# Reading a Nanobody Interface on Proteasome Assembly Chaperone 4

## The surface the binder covers

The binder covers a patch where an exposed strand runs beside a helix. The strand offers acidic side chains and open backbone, the turn after it is greasy, and the helix mixes a greasy spot with positive and negative charges. The target is proteasome assembly chaperone 4 from Caenogastropoda, possibly a single domain of the protein. The binder is a nanobody of 113 residues.

Target sequence: MEGNDETNVESIHPLISVHNFEDNILGNQIYFHVIKLSESFHICVGTAAVMKNMAVAMQTKYNKGSASGNALFGDAGDTVSLNMAQKLAQKTGKQVFVSCSVPYDQNLIPLVEKRISDEIKSHPQHF

Starting nanobody: EVQLVESGGGVVQPGGSLRLSCVASRITVRNNIMAWYRQTPGNQRDWLATIFIDGSLRYADSVKGRFTVSRDNAKNTVYLQMNSLRPEDTALYYCRDYTRSYWGQGTLVTVSS

A model of the two together, with the target as the first chain:
Amino acid sequence: MEGNDETNVESIHPLISVHNFEDNILGNQIYFHVIKLSESFHICVGTAAVMKNMAVAMQTKYNKGSASGNALFGDAGDTVSLNMAQKLAQKTGKQVFVSCSVPYDQNLIPLVEKRISDEIKSHPQHF
Amino acid sequence: EVQLVESGGGVVQPGGSLRLSCVASRITVRNNIMAWYRQTPGNQRDWLATIFIDGSLRYADSVKGRFTVSRDNAKNTVYLQMNSLRPEDTALYYCRDYTRSYWGQGTLVTVSS
Repeated sequence: MEGNDETNVESIHPLISVHNFEDNILGNQIYFHVIKLSESFHICVGTAAVMKNMAVAMQTKYNKGSASGNALFGDAGDTVSLNMAQKLAQKTGKQVFVSCSVPYDQNLIPLVEKRISDEIKSHPQHF
Repeated sequence: EVQLVESGGGVVQPGGSLRLSCVASRITVRNNIMAWYRQTPGNQRDWLATIFIDGSLRYADSVKGRFTVSRDNAKNTVYLQMNSLRPEDTALYYCRDYTRSYWGQGTLVTVSS
């Protein structure tokens, strides 16, 4: 009844794209999964493909380019995804969803953020 | 545009020492986070050591106490001093600029008896 065997779903392939990359940072193999939409993107980043949390942020035009964000779900003490979403929204001017499961490490998190920023600069079409 | 050129690799007996060099161009090692990695055939690159902009250091457990990373800002060069070498240290050694994810071409270290 809820099966998809009798329906033909129209493809919207150029409107949604997926970009995956990885890096070994301070001995941590980090995986990055990006889903691009028209004026937003979602990035899931971590050592495993697990979505335990999510934050969203977007830049407002009224506050001198600052980005407002909210945690959507996850551990109440986890501010990493929110801070990352705010930084990326300010940088790109887009609505950004972030699910970051990288273990907190004051040296690791900034390097992961820089790696994402470098990918945006090198391959902006994916964000 | 950025170039990282590793050198100093060679053949050495177990227990021996080597010092690897990584000369950078178009970036300054003082202002960039620099790291050393190594790779054996068929495997991913393994992280070994990092020197941060402020000079603080991080090492992988497998090399802690045997390897030392340093830099010479005047020569725009990062070093890896490798002591007490073991056969399992045989690999191609790479220098990396973390800030922009540039890699060198590698220098081969062979530790054999």

Residues are numbered sequentially along each chain, not by an antibody scheme. The structures, and the effects of every mutation, were calculated from modelled interfaces; nothing here was measured at the bench.

In the starting model, three loops and part of the framework met the target. In CDR1, I33 lay against the target's L111, on the helix. In CDR2, T50 and F52 covered the target's L26, F52 also reached N107, and R58 formed a salt bridge with D105. In CDR3, R96 paired with the target's D23 and Y98 sat over I25 and L111. From the framework, Y37 and W47 filled in around the target's N24, L26 and G27. This nanobody was the first template, and each variant was compared with the best design so far.

## The tip of CDR1, then the greasy turn and the acidic strand

The opening variant carried two mutations in CDR1, N31->D and N32->D. Neither asparagine had a steady contact with the target. The pair was predicted to strengthen binding, and it became the new template. The aspartates made no steady contact either, though the binder's R58 gained an H-bond to the target's N107. The contacts don't show how the two changes produced the gain.

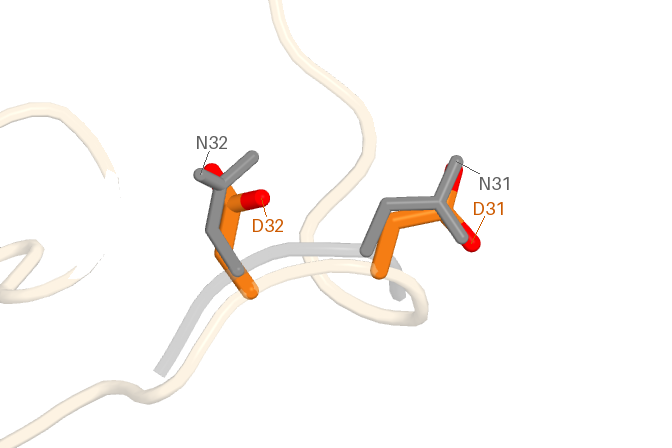
Close-up of N31->D and N32->D, old side chains in gray and new ones in orange, with no target residue close enough to be drawn. The close-ups each come from a single predicted structure, whose polar contacts are dashed; the text follows the consensus of the predictions, so the two can differ.

The next variant paired F52->W in CDR2 with Y98->E in CDR3. F52 had rested on the target's L26 and N107, and Y98 on I25 and L111. Predicted binding was far weaker, so the template stayed. The model gave no dependable placement for either new side chain. A likely reason is that glutamate put a charge where a ring had covered greasy residues, but the larger tryptophan may share the blame.

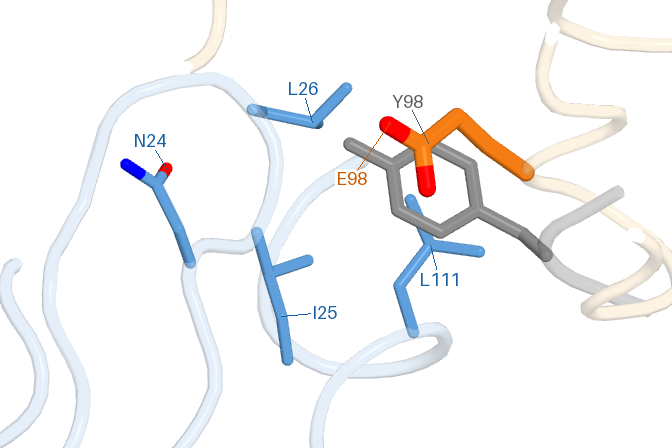
Close-up of Y98->E, with the target's N24, I25, L26 and L111.

A single mutation followed in CDR3: R96->Y. This arginine held a salt bridge with the target's D23, and its side chain also made an H-bond to the backbone of N24. The variant ranked far lower than the template and was set aside. No trustworthy pose emerged for Y96. Tyrosine has no positive charge to offer D23, which probably explains much of the loss.

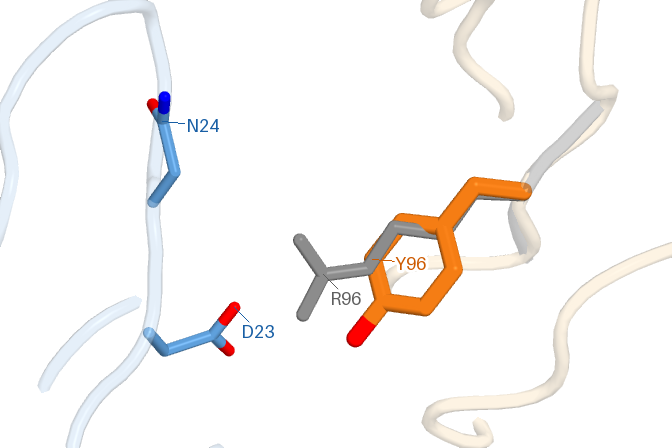
Close-up of R96->Y, laid onto the earlier design's pose, with the target's D23 and N24.

Then came three mutations at once: F52->L and R58->E in CDR2, and S101->G in CDR3. F52 covered the target's L26 and N107, R58 bridged to D105 and H-bonded to N107, and S101 H-bonded to D118. The modelled interface deteriorated severely, and the template was kept. None of the three new residues could be placed with confidence. R58->E would set a negative charge against the acidic D105, a plausible source of trouble, though the three effects can't be separated.

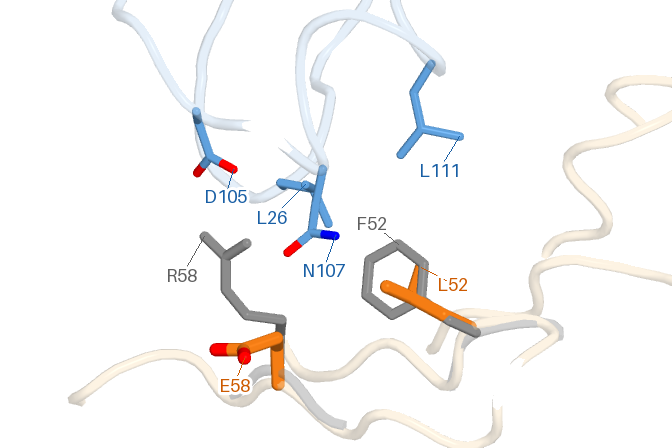
Close-up of R58->E and F52->L, laid onto the earlier design's pose, with the target's L26, D105, N107 and L111.

## CDR1 beside L111, and the far end of CDR2

The following variant combined I33->V in CDR1 with R58->F in CDR2. I33 made only a light contact with the target's L111, while R58 held D105 and N107. This pair was predicted to bind far worse, and the template didn't change. V33 kept the same light touch on L111, and F58 lay against N107. The whole pose shifted, however, and the binder's Y37 came away from N24. The lost salt bridge to D105 is the likeliest cause, since phenylalanine carries no charge.

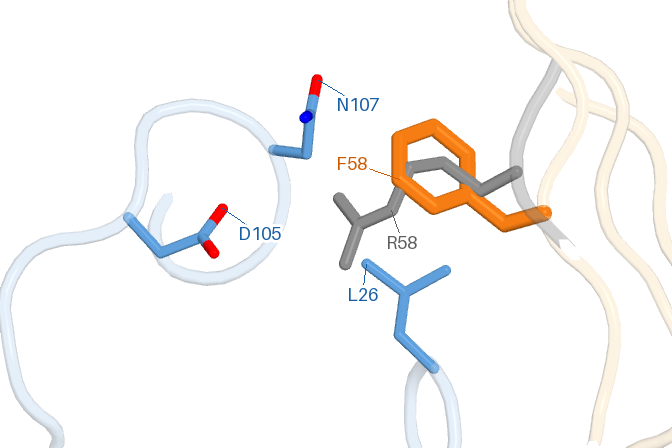
Close-up of R58->F, with the target's L26, D105 and N107.

I33 was then mutated alone, I33->R, at the same light contact with the target's L111. Predicted binding fell a long way, and this mutation was not carried forward. The model couldn't settle on a position for R33. Arginine is long and charged, and probably a poor neighbor for a leucine.

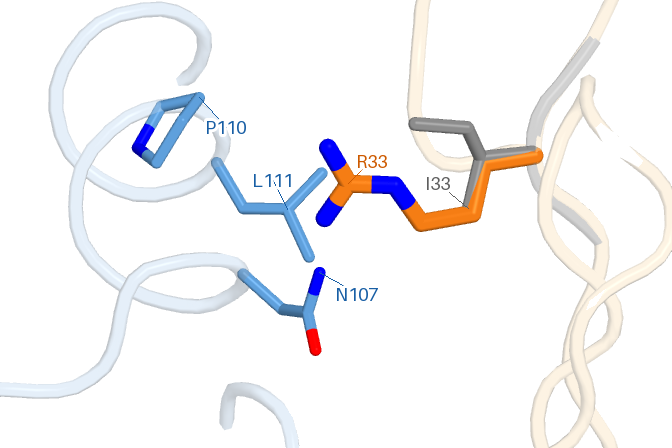
Close-up of I33->R, laid onto the earlier design's pose, with the target's N107, P110 and L111.

L57->A sat in CDR2, one residue before R58. L57 had no steady contact with the target. The variant ranked higher than its predecessor and became the new template. A57 touched nothing on the target either, so the interface contacts leave the improvement unexplained.

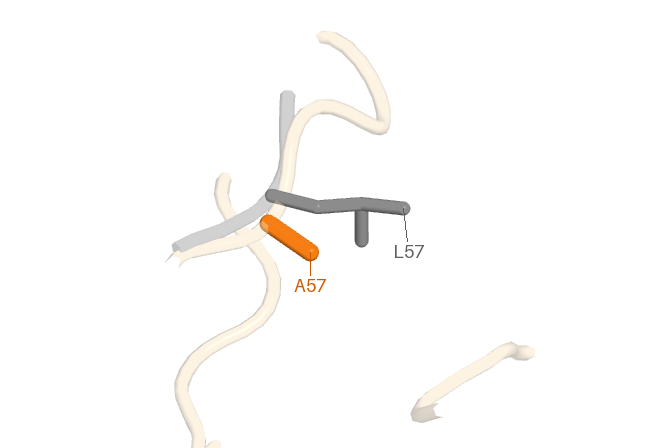
Close-up of L57->A, with no target residue close enough to be drawn.

## The charged contacts and the CDR3 ring

Two arginines were changed together in the next variant, R58->H in CDR2 and R96->H in CDR3. R58 bridged to the target's D105 and H-bonded to N107. R96 bridged to D23 but also lay near the target's R115, a like charge. Did that unfavorable neighbor matter more than the bridge? The variant was predicted to bind far worse, and the template held. Neither histidine had a reliable pose. Histidine is shorter than arginine and mostly uncharged at neutral pH, so both salt bridges were probably weakened or lost.

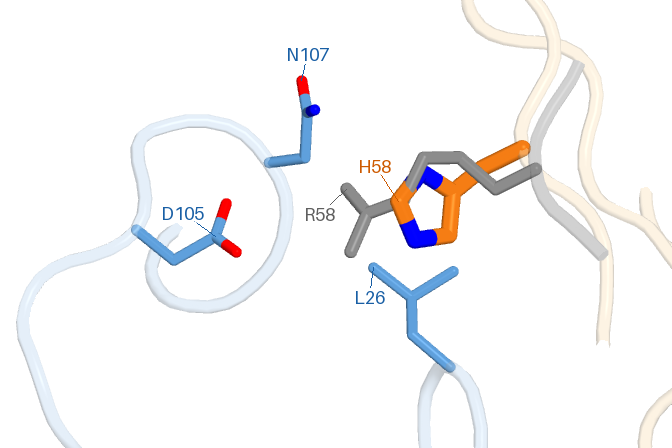
Close-up of R58->H, with the target's L26, D105 and N107.

Another variant joined R30->S and D31->N in CDR1 to Y98->H in CDR3. R30 and D31 made no steady contact, while Y98 covered the target's I25 and L111. Predicted binding was weaker, though not drastically so, and the template remained. H98 still lay on L111 but no longer on I25. Elsewhere, R58 lost its H-bond to N107, and the backbone of the binder's T99 lost one to K114. Those losses fit the lower rank, but they can't be assigned to any one mutation.

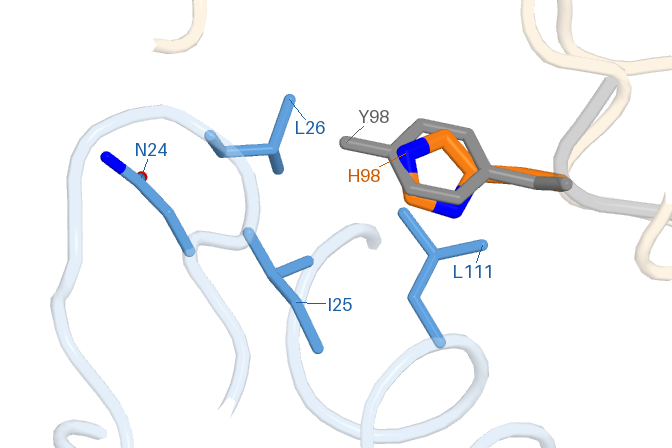
Close-up of Y98->H, with the target's N24, I25, L26 and L111.

Three contact positions changed next: R58->Q in CDR2, with Y98->G and T99->Q in CDR3. R58 held the target's D105 and N107, Y98 covered I25 and L111, and T99 used its backbone to H-bond to K114. The result ranked far below the template, which was retained. No new contact could be read with confidence. Glycine has no side chain with which to cover I25 and L111, and glutamine has no charge for D105; either could have contributed.

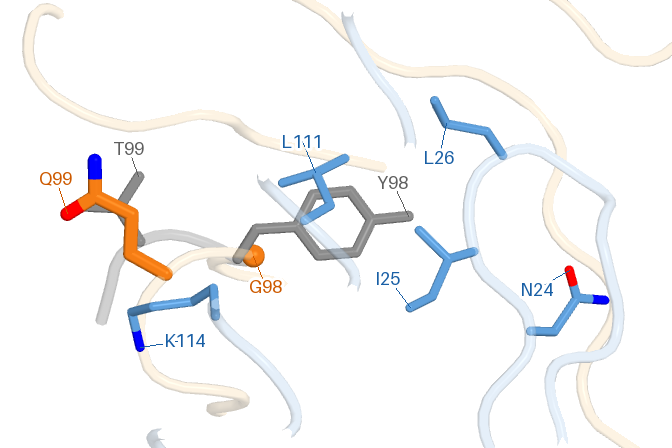
Close-up of Y98->G and T99->Q, laid onto the earlier design's pose, with the target's N24, I25, L26, L111 and K114.

The next set was T50->K and R58->D in CDR2 with Y98->N in CDR3. T50 rested against the target's L26, R58 bridged to D105, and Y98 lay over I25 and L111. The modelled interface was far poorer, and nothing was carried forward. All three replacements lacked a dependable pose. Aspartate at 58 would face the target's D105 with a like charge, one probable problem among three changes.

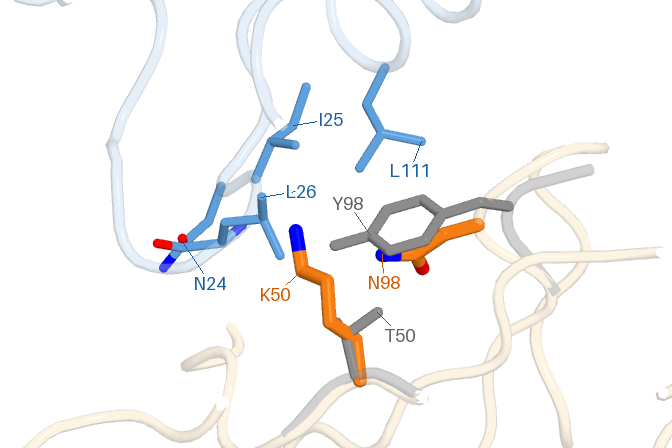
Close-up of Y98->N and T50->K, laid onto the earlier design's pose, with the target's N24, I25, L26 and L111.

Three CDR3 mutations were then tried together: R96->H, Y98->W and S101->N. R96 bridged to the target's D23, Y98 covered I25 and L111, and S101 H-bonded to K114 and D118. This variant was predicted to weaken binding greatly, so the template stood. Its new side chains could not be placed reliably. The weaker charge at 96 is a reasonable suspect, but the bulkier tryptophan and asparagine were never tested apart from it.

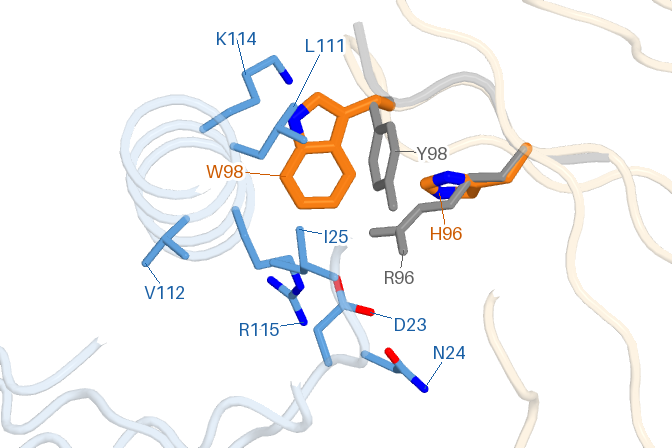
Close-up of Y98->W and R96->H, laid onto the earlier design's pose, with the target's D23, N24, I25, L111, V112, K114 and R115.

## CDR3 over the helix, CDR2 over the turn

Y98->H now appeared by itself. Y98 touched the target's I25 and L111. Predicted binding was essentially unchanged, and the template kept its tyrosine. H98 held on to L111 and gave up I25. Histidine keeps an aromatic ring, which may be why the exchange cost so little. It also suggests that the earlier drop with R30->S and D31->N was not due to Y98->H alone.

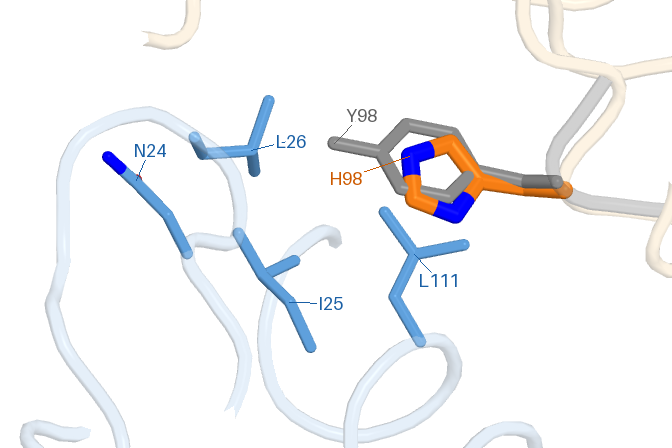
Close-up of Y98->H, with the target's N24, I25, L26 and L111.

The following variant spread across all three loops: I33->V, R58->Q and S101->P. I33 lay against the target's L111, R58 held D105 and N107, and S101 H-bonded to K114 and D118. It ranked lower than the template, by a plain margin but not an extreme one, and was dropped. V33 stayed on L111. Q58 kept an H-bond to N107 and leaned on L26, but the salt bridge was gone. P101 touched D118 without the H-bonds, and T99's backbone lost K114. The missing charge and H-bonds together offer a fair explanation, though not a division of blame.

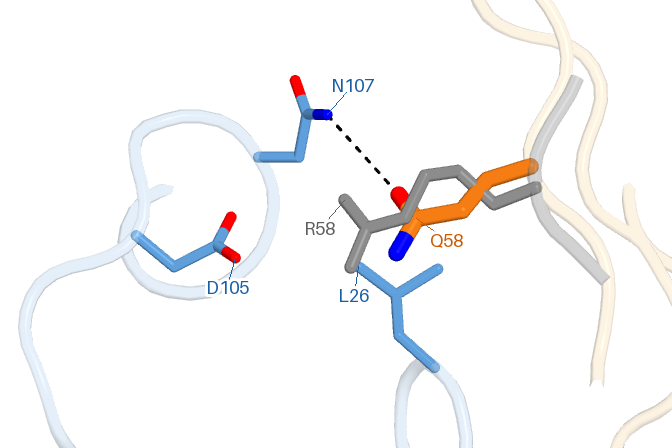
Close-up of R58->Q, with the target's L26, D105 and N107.

CDR2 then took three mutations, T50->W, F52->Q and R58->H. T50 and F52 covered the target's L26, F52 also met N107, and R58 bridged to D105. The variant was predicted to bind far worse, leaving the template in place. The model offered no firm position for any of the three. Glutamine is polar and lacks a ring, so it probably covers L26 less well, but the other two changes may matter as much.

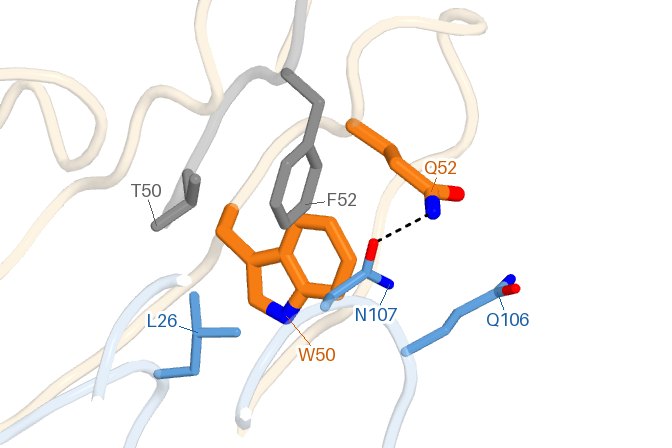
Close-up of F52->Q and T50->W, with the target's L26, Q106 and N107.

In the next variant, F52->V in CDR2 was joined to Y98->V in CDR3. The two rings had covered the target's L26 and N107 on one side, and I25 and L111 on the other. Predicted binding was much weaker, and the template was unchanged. Neither valine had a trustworthy pose. Valine is greasy but small, so both sites probably lost contact area.

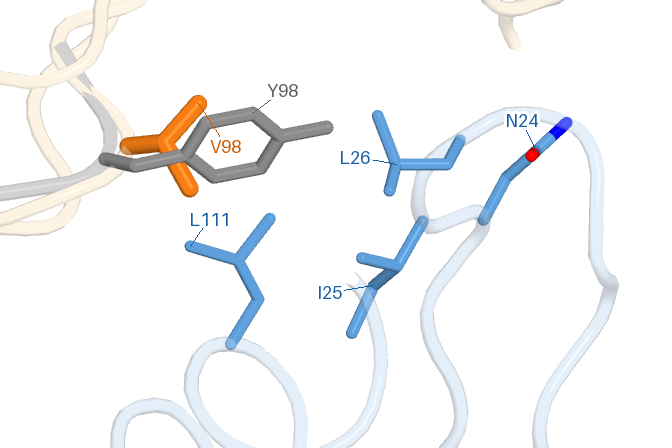
Close-up of Y98->V, laid onto the earlier design's pose, with the target's N24, I25, L26 and L111.

F52->Y was a subtler test, keeping the ring and adding a hydroxyl. F52 lay against the target's L26 and N107. The modelled interface still deteriorated sharply, and the phenylalanine stayed. Y52 could not be positioned with confidence. Perhaps the added polar group is poorly accommodated beside L26, but no clear contact shows it.

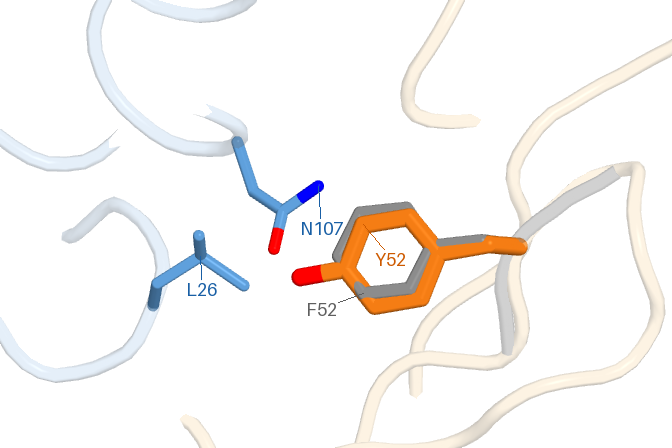
Close-up of F52->Y, laid onto the earlier design's pose, with the target's L26 and N107.

Y98->V was also examined alone, at the position over the target's I25 and L111. It ranked far below the template and was not adopted. V98 had no dependable placement. Losing the ring is the likely cause, in keeping with the mild effect of histidine at the same site.

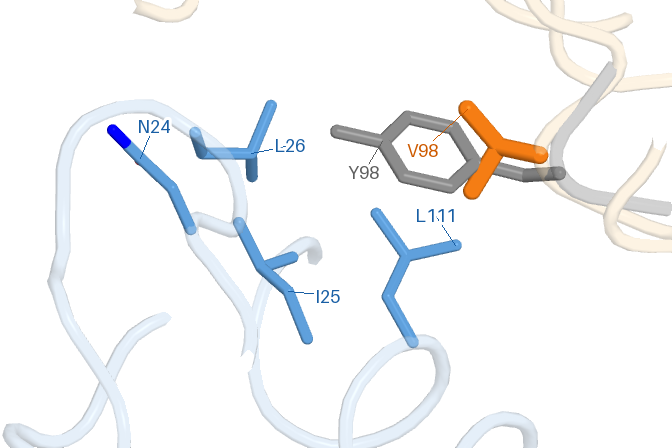
Close-up of Y98->V, laid onto the earlier design's pose, with the target's N24, I25, L26 and L111.

A further variant combined V29->L and D31->N in CDR1 with Y98->H in CDR3. V29 and D31 had no steady contact with the target, and Y98 covered I25 and L111. This combination was predicted to bind better, and it replaced the template. L29 and N31 still touched nothing, while H98 lay on L111 alone. Because Y98->H by itself had changed little, the gain probably needed one or both CDR1 mutations, but the contacts don't show how.

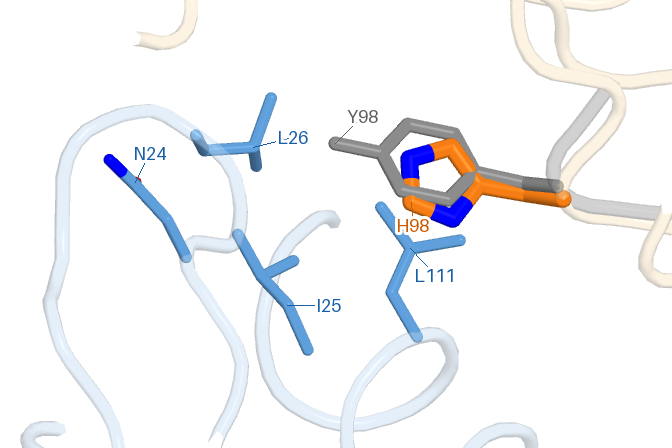
Close-up of Y98->H, with the target's N24, I25, L26 and L111.

## The complete interface

That variant was the best design of the series, and it ranked far above the starting nanobody. It differed from the start by V29->L, N32->D, L57->A and Y98->H; position 31 had returned to asparagine. Its modelled pose was confident, but whether it truly binds is unknown.

Final nanobody: EVQLVESGGGVVQPGGSLRLSCVASRITLRNDIMAWYRQTPGNQRDWLATIFIDGSARYADSVKGRFTVSRDNAKNTVYLQMNSLRPEDTALYYCRDHTRSYWGQGTLVTVSS

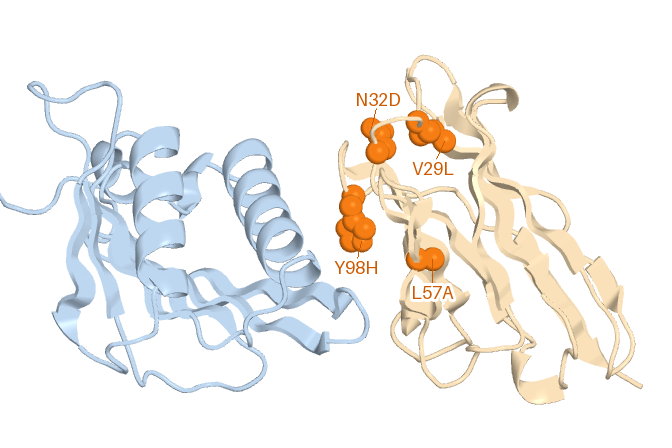
The whole final complex, target in pale blue and binder in pale orange, with the side chains that differ from the start as orange spheres.

## What this target wants from a binder

The predictions favor a greasy center with charged contacts around it. At position 52, facing the target's L26 and N107, they favor phenylalanine: tyrosine alone was far worse, and so was every combination containing tryptophan, leucine, glutamine or valine. At position 33, beside L111, a modest greasy side chain is favored over arginine. Valine kept that contact, but it was only tried alongside other changes.

The charged positions call for arginine. At 96, facing D23, tyrosine alone was far worse, and histidine was far worse in both combinations, despite the nearby R115. At 58, facing D105, every replacement came in a losing combination, so the case for arginine is strong but indirect. Acidic residues there look especially unwise.

At 98, over L111, the predictions favor tyrosine or histidine; valine alone was far worse. T50 and S101 are best left alone for now, since their replacements appeared only in losing groups.

Finally, every predicted gain included changes at positions without steady target contact: 29, 31, 32 and 57. Only L57->A was tested alone, so the others remain a lead to follow, not a rule.